Biochemist: The target is a tetratricopeptide repeat protein from Bacteroidota, possibly just one domain of it. Its sequence is: MASFERIEQIKTFLEKTPEDAFLNYALAIEYIALNKDDEAKSIFVKLIEVQPDYFATYYHLAKLYEREANDSKAIATYEAGINVTKRLGEKHALSELSAALEELTF

The binder is a nanobody, numbered sequentially along its chain, and starts as: QVKLEESGGGLVQAGGSLRLSCAASGSLSSFALMGWFRQAPGKEREFVADIFIERGLTYYADSVKGRFTIYRDNYKNTVYLQMNSLKPEDTAVYYCNALDIREARYYWGQGTQVTVSS

Structure prediction before any mutation:
Amino acid sequence: MASFERIEQIKTFLEKTPEDAFLNYALAIEYIALNKDDEAKSIFVKLIEVQPDYFATYYHLAKLYEREANDSKAIATYEAGINVTKRLGEKHALSELSAALEELTF
Amino acid sequence: QVKLEESGGGLVQAGGSLRLSCAASGSLSSFALMGWFRQAPGKEREFVADIFIERGLTYYADSVKGRFTIYRDNYKNTVYLQMNSLKPEDTAVYYCNALDIREARYYWGQGTQVTVSS
Repeated sequence: MASFERIEQIKTFLEKTPEDAFLNYALAIEYIALNKDDEAKSIFVKLIEVQPDYFATYYHLAKLYEREANDSKAIATYEAGINVTKRLGEKHALSELSAALEELTF
Repeated sequence: QVKLEESGGGLVQAGGSLRLSCAASGSLSSFALMGWFRQAPGKEREFVADIFIERGLTYYADSVKGRFTIYRDNYKNTVYLQMNSLKPEDTAVYYCNALDIREARYYWGQGTQVTVSS
């Protein structure tokens, strides 16, 4: 079971730095890889509330909303990420979010 | 498609050292983390070591702490496992593993054999 030890170790690091955006993001990605979408979503929703400029969150949260057929929340999440990445000058992330939004709204 | 290629395995006497390499087909920044697992004959695959690519944070299974060191070289898109003070119980096939950020999925290498003789 490859992922159990990884998740436990990430949680151990988070005990010392519970607001660390990267560690929370990495934990959520582990959960997605294990088909634990609800756990990942909970983490991403909190990340956007606490650290809205951590733009890596928006793509994955929007994809989670798409998987649960909540297209209105997916669109809103993509649009929020597009706005953040435009402001921060993050061209790769902006392009990825824009393409995903276009595909969803086609 | 992500490809991971392990190398550096071989036969070594107890107390010896080996360095394993895992070369990725693209930038390491594509991964949240990379690491090593191992599987001895008749046993389940077990965790060895991980490195978080963005932060360089590392962690290790208790059985290898103080003996193994994981580190990365972003220029070579390669993660290394330095294995010192090897013991016969370290004998296993060692697998490189990466968690891809975009796809949120694991990728595995094909494995490299490490054999530690007494």

What is the site like?

Structural biologist: It is mostly helical. The target offers hydrophobic F13, F22, A26 and I29 alongside charged R6, D20, E30 and E96. Every structure and change in binding here is a prediction, not a measurement.

Biochemist: Is the E54F/A104V version a better binder than the starting design?

Structural biologist: No, it is predicted to be far poorer. Originally, E54 in CDR2 rests against target F22, and A104 in CDR3 against target I29 and I32. Both replacements are bulkier and might crowd the site, but no reliable complex emerges to show which matters.

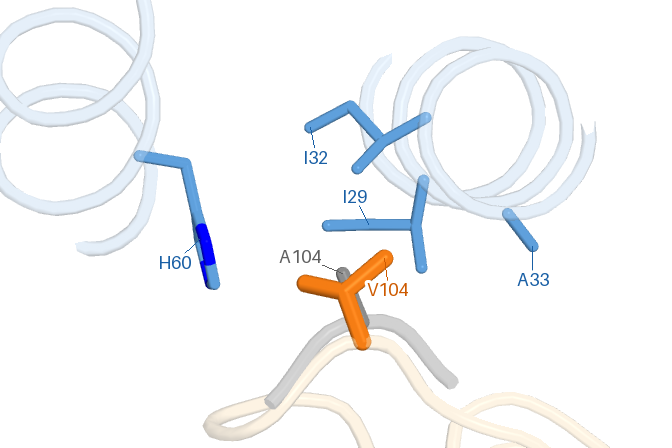
A104V is shown near target I29, I32, A33 and H60, with the old side chain gray, the new one orange and target residues blue. Throughout, dashed lines are the polar contacts of just the one model drawn; the text goes by what most predictions agree on, which may be fewer bonds.

Biochemist: Can F52V/L57W out-bind the starting design?

Structural biologist: No, it falls far short in the prediction, with no dependable pose. In CDR2, F52 covers target I10, F13, F22, L23 and A26, while L57 meets F13 and L23. Valine could leave that hydrophobic patch underfilled, or tryptophan could overfill it.

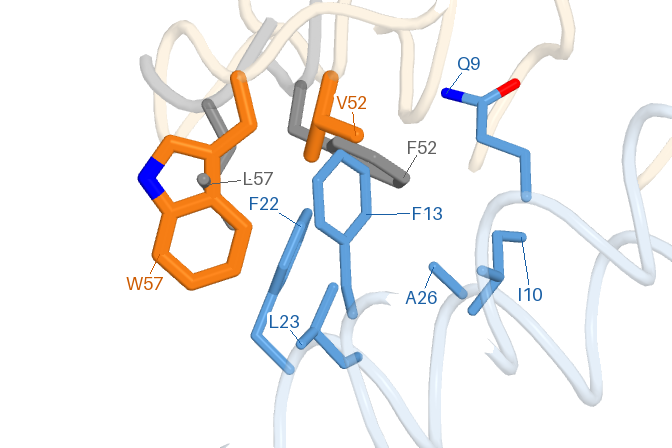
F52V/L57W is shown with target I10, F13, F22, L23 and A26.

Biochemist: Would Y106E lose grip on the target?

Structural biologist: Yes, its predicted grip loosens sharply. Y106 in CDR3 hydrogen-bonds to target E30 and lies against E30 and A33. The variant's placement is uncertain, but an acid beside E30 would plausibly be repelled.

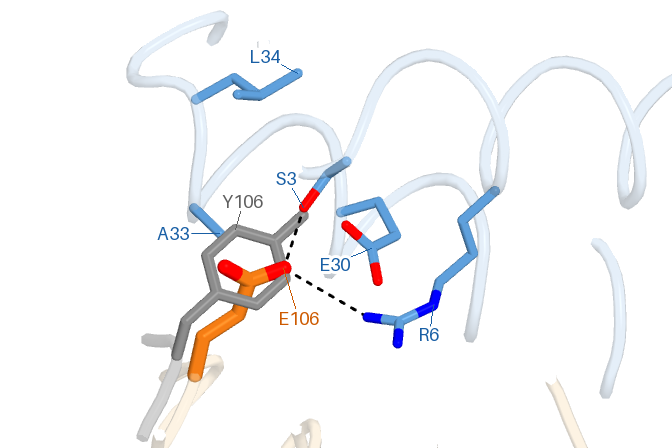
Y106E is shown with target S3, R6, E30 and A33.

Biochemist: If we swap in D50Y, does the binder hold on any differently?

Structural biologist: Yes, it is predicted to lose much of its hold. D50 in CDR2 forms a salt bridge with target R6. Tyrosine removes the charge and adds bulk, which may be why no convincing complex forms.

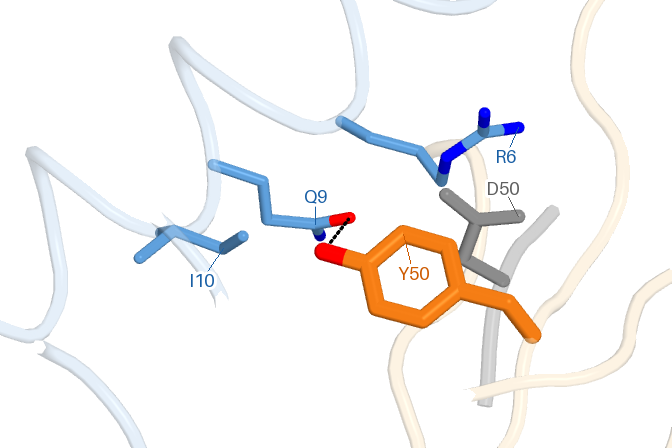
D50Y is shown with target R6, Q9 and I10.

Biochemist: Is R55L a better binder than the starting design?

Structural biologist: No, it is modelled as much poorer, without a settled pose. R55 in CDR2 pairs with target D20 and leans on F22. Leucine could suit the ring but cannot replace the salt bridge, a likely cost.

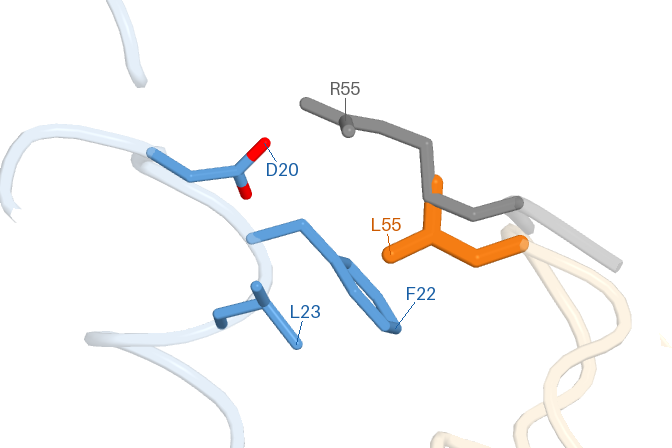
R55L is shown with target D20, F22 and L23.

Biochemist: Can L33V out-bind the starting design?

Structural biologist: Yes, it is predicted to, and becomes the best design so far. This CDR1 position touches target R6 with either side chain, while binder F52 gains contact with target Q9. Perhaps the shorter valine lets its neighbours settle more comfortably.

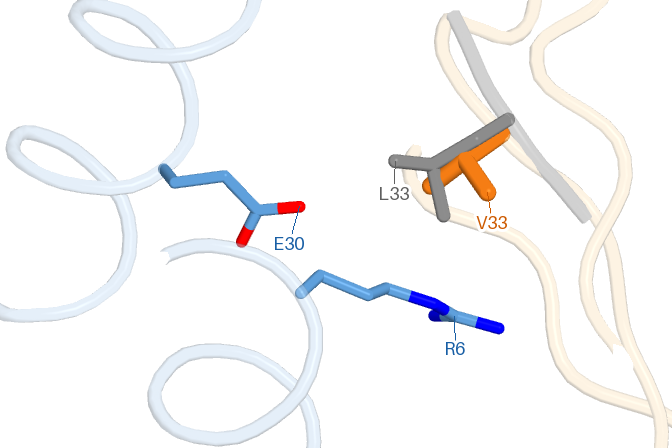
L33V is shown with target R6 and E30.

Biochemist: With L33V kept, would A32L loosen the grip?

Structural biologist: No, the predicted grip tightens, so it stays too. Alanine here in CDR1 only grazes target F22, whereas leucine reaches F22, A26 and I29. Filling that hydrophobic space seems to outweigh the contacts lost by binder D50 with target Q9, and by F52 with Q9 and F13.

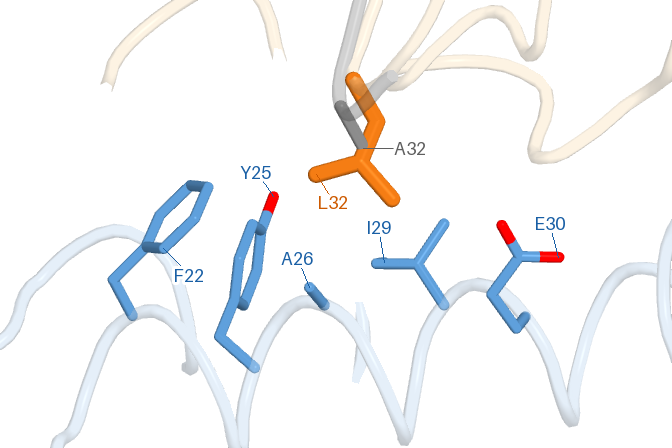
A32L is shown with target F22, Y25, A26, I29 and E30.

Biochemist: Does adding L99K/R102A change the hold?

Structural biologist: Yes, the computed hold is far weaker, and no pose is trustworthy. In CDR3, L99 sits against target I29 and E30, and R102 forms a salt bridge with target E96. Putting charge beside I29 or removing that bridge could each be responsible.

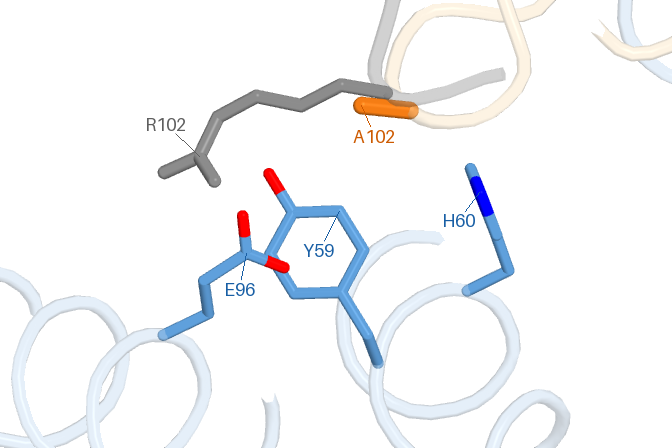
R102A is laid onto the earlier design's pose, with target Y59, H60 and E96.

Biochemist: Is T58F/D100R a better binder than the best design so far?

Structural biologist: Yes, it is predicted to be, and both substitutions carry forward. Position 58 in CDR2 only brushes target F13, before and after, and position 100 in CDR3 has no lasting contact either way. Binder F37 gains contact with target R6, while D50 loses a hydrogen bond to target Q9. These contacts don't explain the gain.

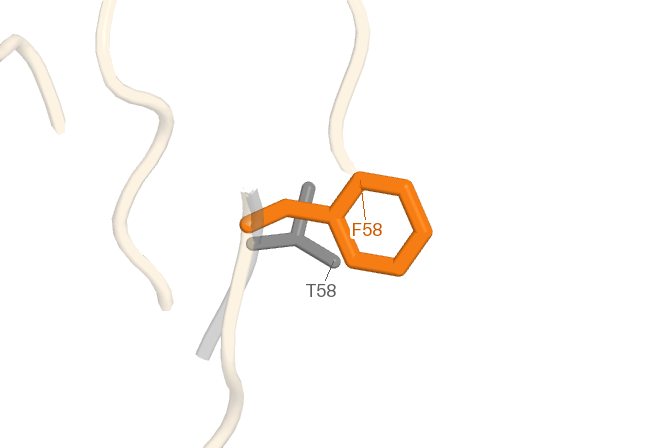
T58F is shown, with no target residue close enough to be drawn.

Biochemist: Can F58Y/Y106I out-bind that design?

Structural biologist: No, it is predicted to fall well short, with no credible pose. Binder F58 hardly meets the target, while Y106 contacts target S3, E30 and A33. Isoleucine cannot keep the hydrogen bond to E30, but this round cannot separate the two substitutions.

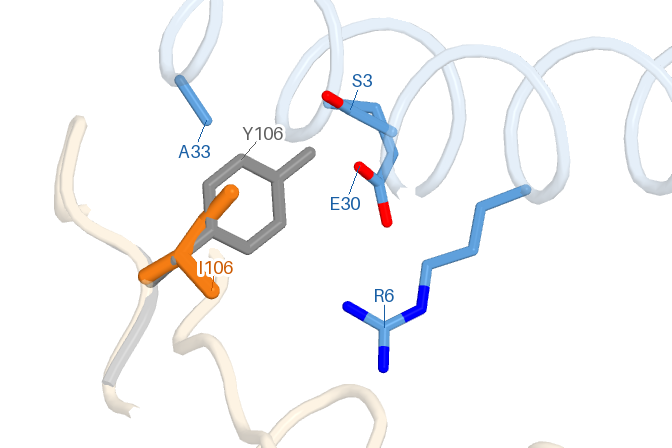
Y106I is laid onto the earlier design's pose, with target S3, R6, E30 and A33.

Biochemist: Would L32R lose grip?

Structural biologist: Yes, the modelled grip loosens greatly. In the best design so far, L32 nestles among target F22, Y25, A26 and I29. Arginine yields no reliable placement, probably because a long, charged side chain suits that greasy patch poorly.

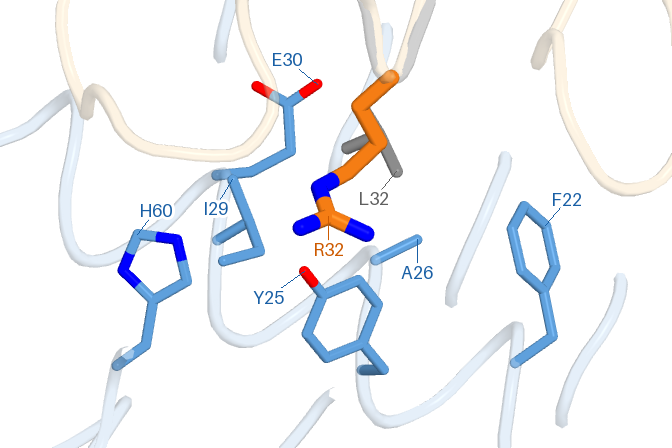
L32R is laid onto the earlier design's pose, with target F22, Y25, A26 and I29.

Biochemist: Does R55K/L99V hold on any differently?

Structural biologist: Yes, far less well in the prediction. Binder K55 keeps arginine's salt bridge to target D20 and its contact with F22. V99, however, only skims target R6, I29 and E30, where leucine sat against the latter two. Binder I101 also loses its backbone hydrogen bond to target H60, although F47 and D50 gain contacts with Q9. A loosened CDR3 is plausible, but lysine may contribute.

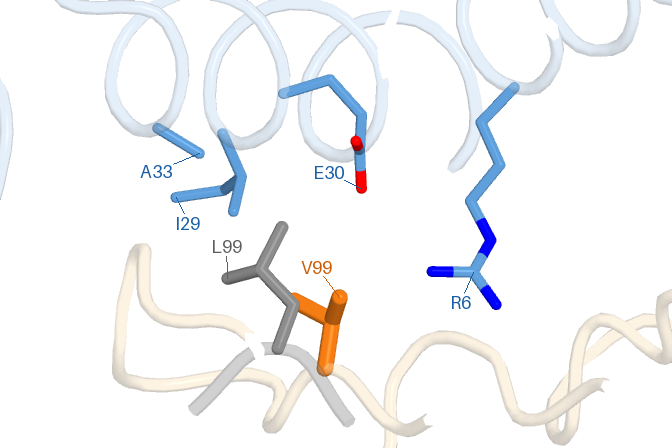
L99V is shown with target R6, I29, E30 and A33.

Biochemist: Is L32A/Y106D a better binder than the best design so far?

Structural biologist: No, it is computed to be far poorer. Binder A32 retains only target F22, giving up Y25, A26 and I29. D106 trades tyrosine's contacts with target S3, E30 and A33 for a salt bridge to R6, which binder F37 stops touching. Neither that bridge nor new contacts with target Q9 compensate. Undoing the helpful leucine probably hurts, as may an acid near E30.

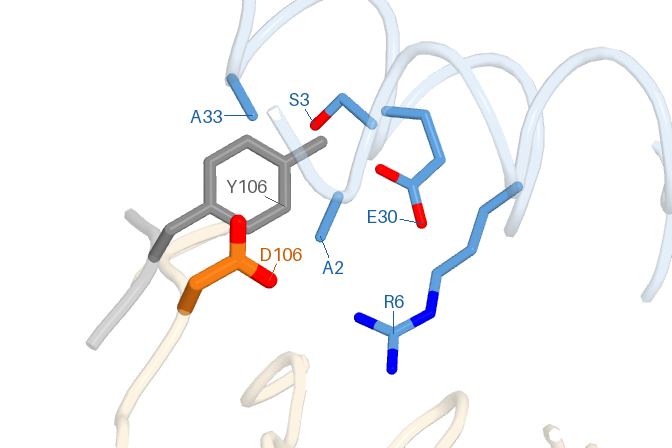
Y106D is shown with target A2, S3, R6, E30 and A33.

Biochemist: Can F58T/Y106S out-bind the best design so far?

Structural biologist: Yes, it is predicted to, and both are kept. The restored T58 still just brushes target F13. S106 gives up tyrosine's contacts, including the E30 hydrogen bond, and only grazes target A2 and R6. Binder L32 gains target E30, and F47 and D50 engage Q9, while L99 leaves I29 and E30 and F37 leaves R6. The binder may be reseating, though neither substitution can take sole credit. Evidently that hydrogen bond is dispensable here.

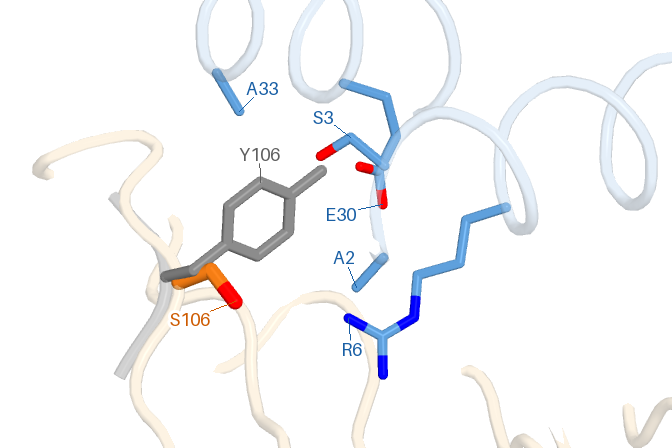
Y106S is shown with target A2, S3, R6, E30 and A33.

Biochemist: Would E54G lose grip from there?

Structural biologist: Yes, its predicted grip loosens greatly. Binder E54 lies against target F22, while glycine makes no sustained contact. Binder L32 loses target E30 and binder Y59 loses T12, though L99 regains I29 and E30 and W108 meets A2. The missing side chain, or a floppier CDR2, may be the cost.

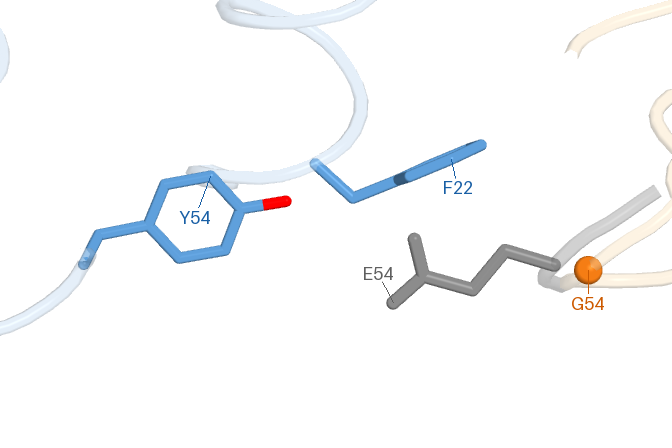
E54G is shown with target F22 and Y54.

Biochemist: Does E54D/R55G change the hold?

Structural biologist: Yes, it is predicted to weaken drastically, leaving no dependable pose. Both original residues touch target F22, and R55 pairs with D20. Aspartate has less reach and glycine cannot form the bridge, so either could hurt.

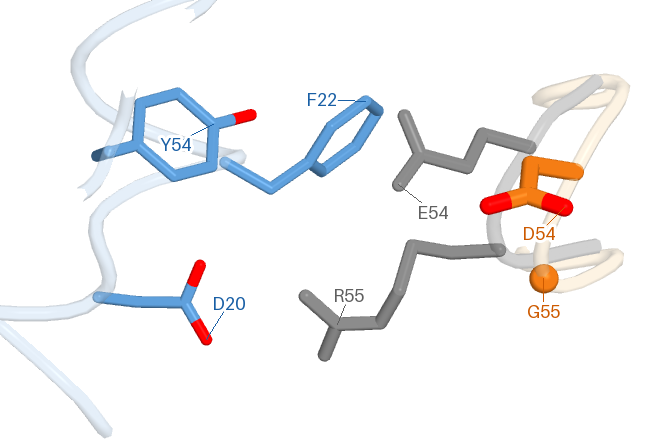
E54D/R55G is laid onto the earlier design's pose, with target D20, F22 and Y54.

Biochemist: Which design comes out best overall?

Structural biologist: The one carrying A32L/L33V/D100R/Y106S, predicted to bind far better than the start, with a confidently modelled interface. Its sequence is: QVKLEESGGGLVQAGGSLRLSCAASGSLSSFLVMGWFRQAPGKEREFVADIFIERGLTYYADSVKGRFTIYRDNYKNTVYLQMNSLKPEDTAVYYCNALRIREARSYWGQGTQVTVSS

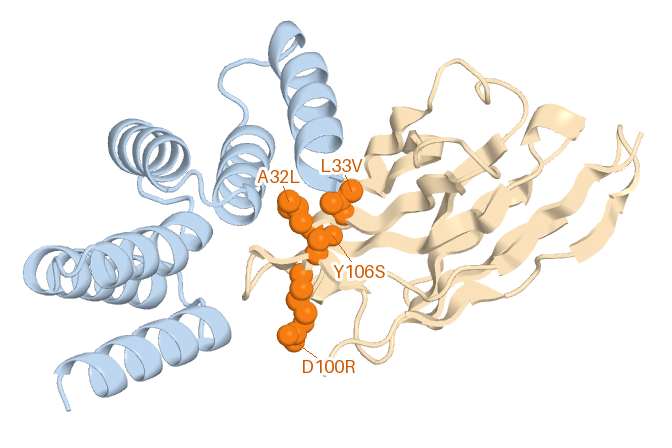
The whole final complex is shown with the target pale blue, the binder pale orange and side chains that differ from the start as orange spheres.

Biochemist: What does this target want from a binder?

Structural biologist: The predictions favor hydrophobic packing flanked by matched charges. On the binder, that means leucine at 32 against target F22, A26 and I29, compact valine at 33 beside R6, and an acid at 50 paired with R6. They also favor keeping E54 against target F22 and R55 paired with D20.

Support is less direct for binder F52 and L57 on the patch around target F13, R102 opposite E96, and L99, A104, R100 and S106, since these appear only in paired substitutions. The predictions argue against arginine or alanine at binder position 32, glycine at 54, an acid at 106, and giving up the salt bridges to target R6 and D20.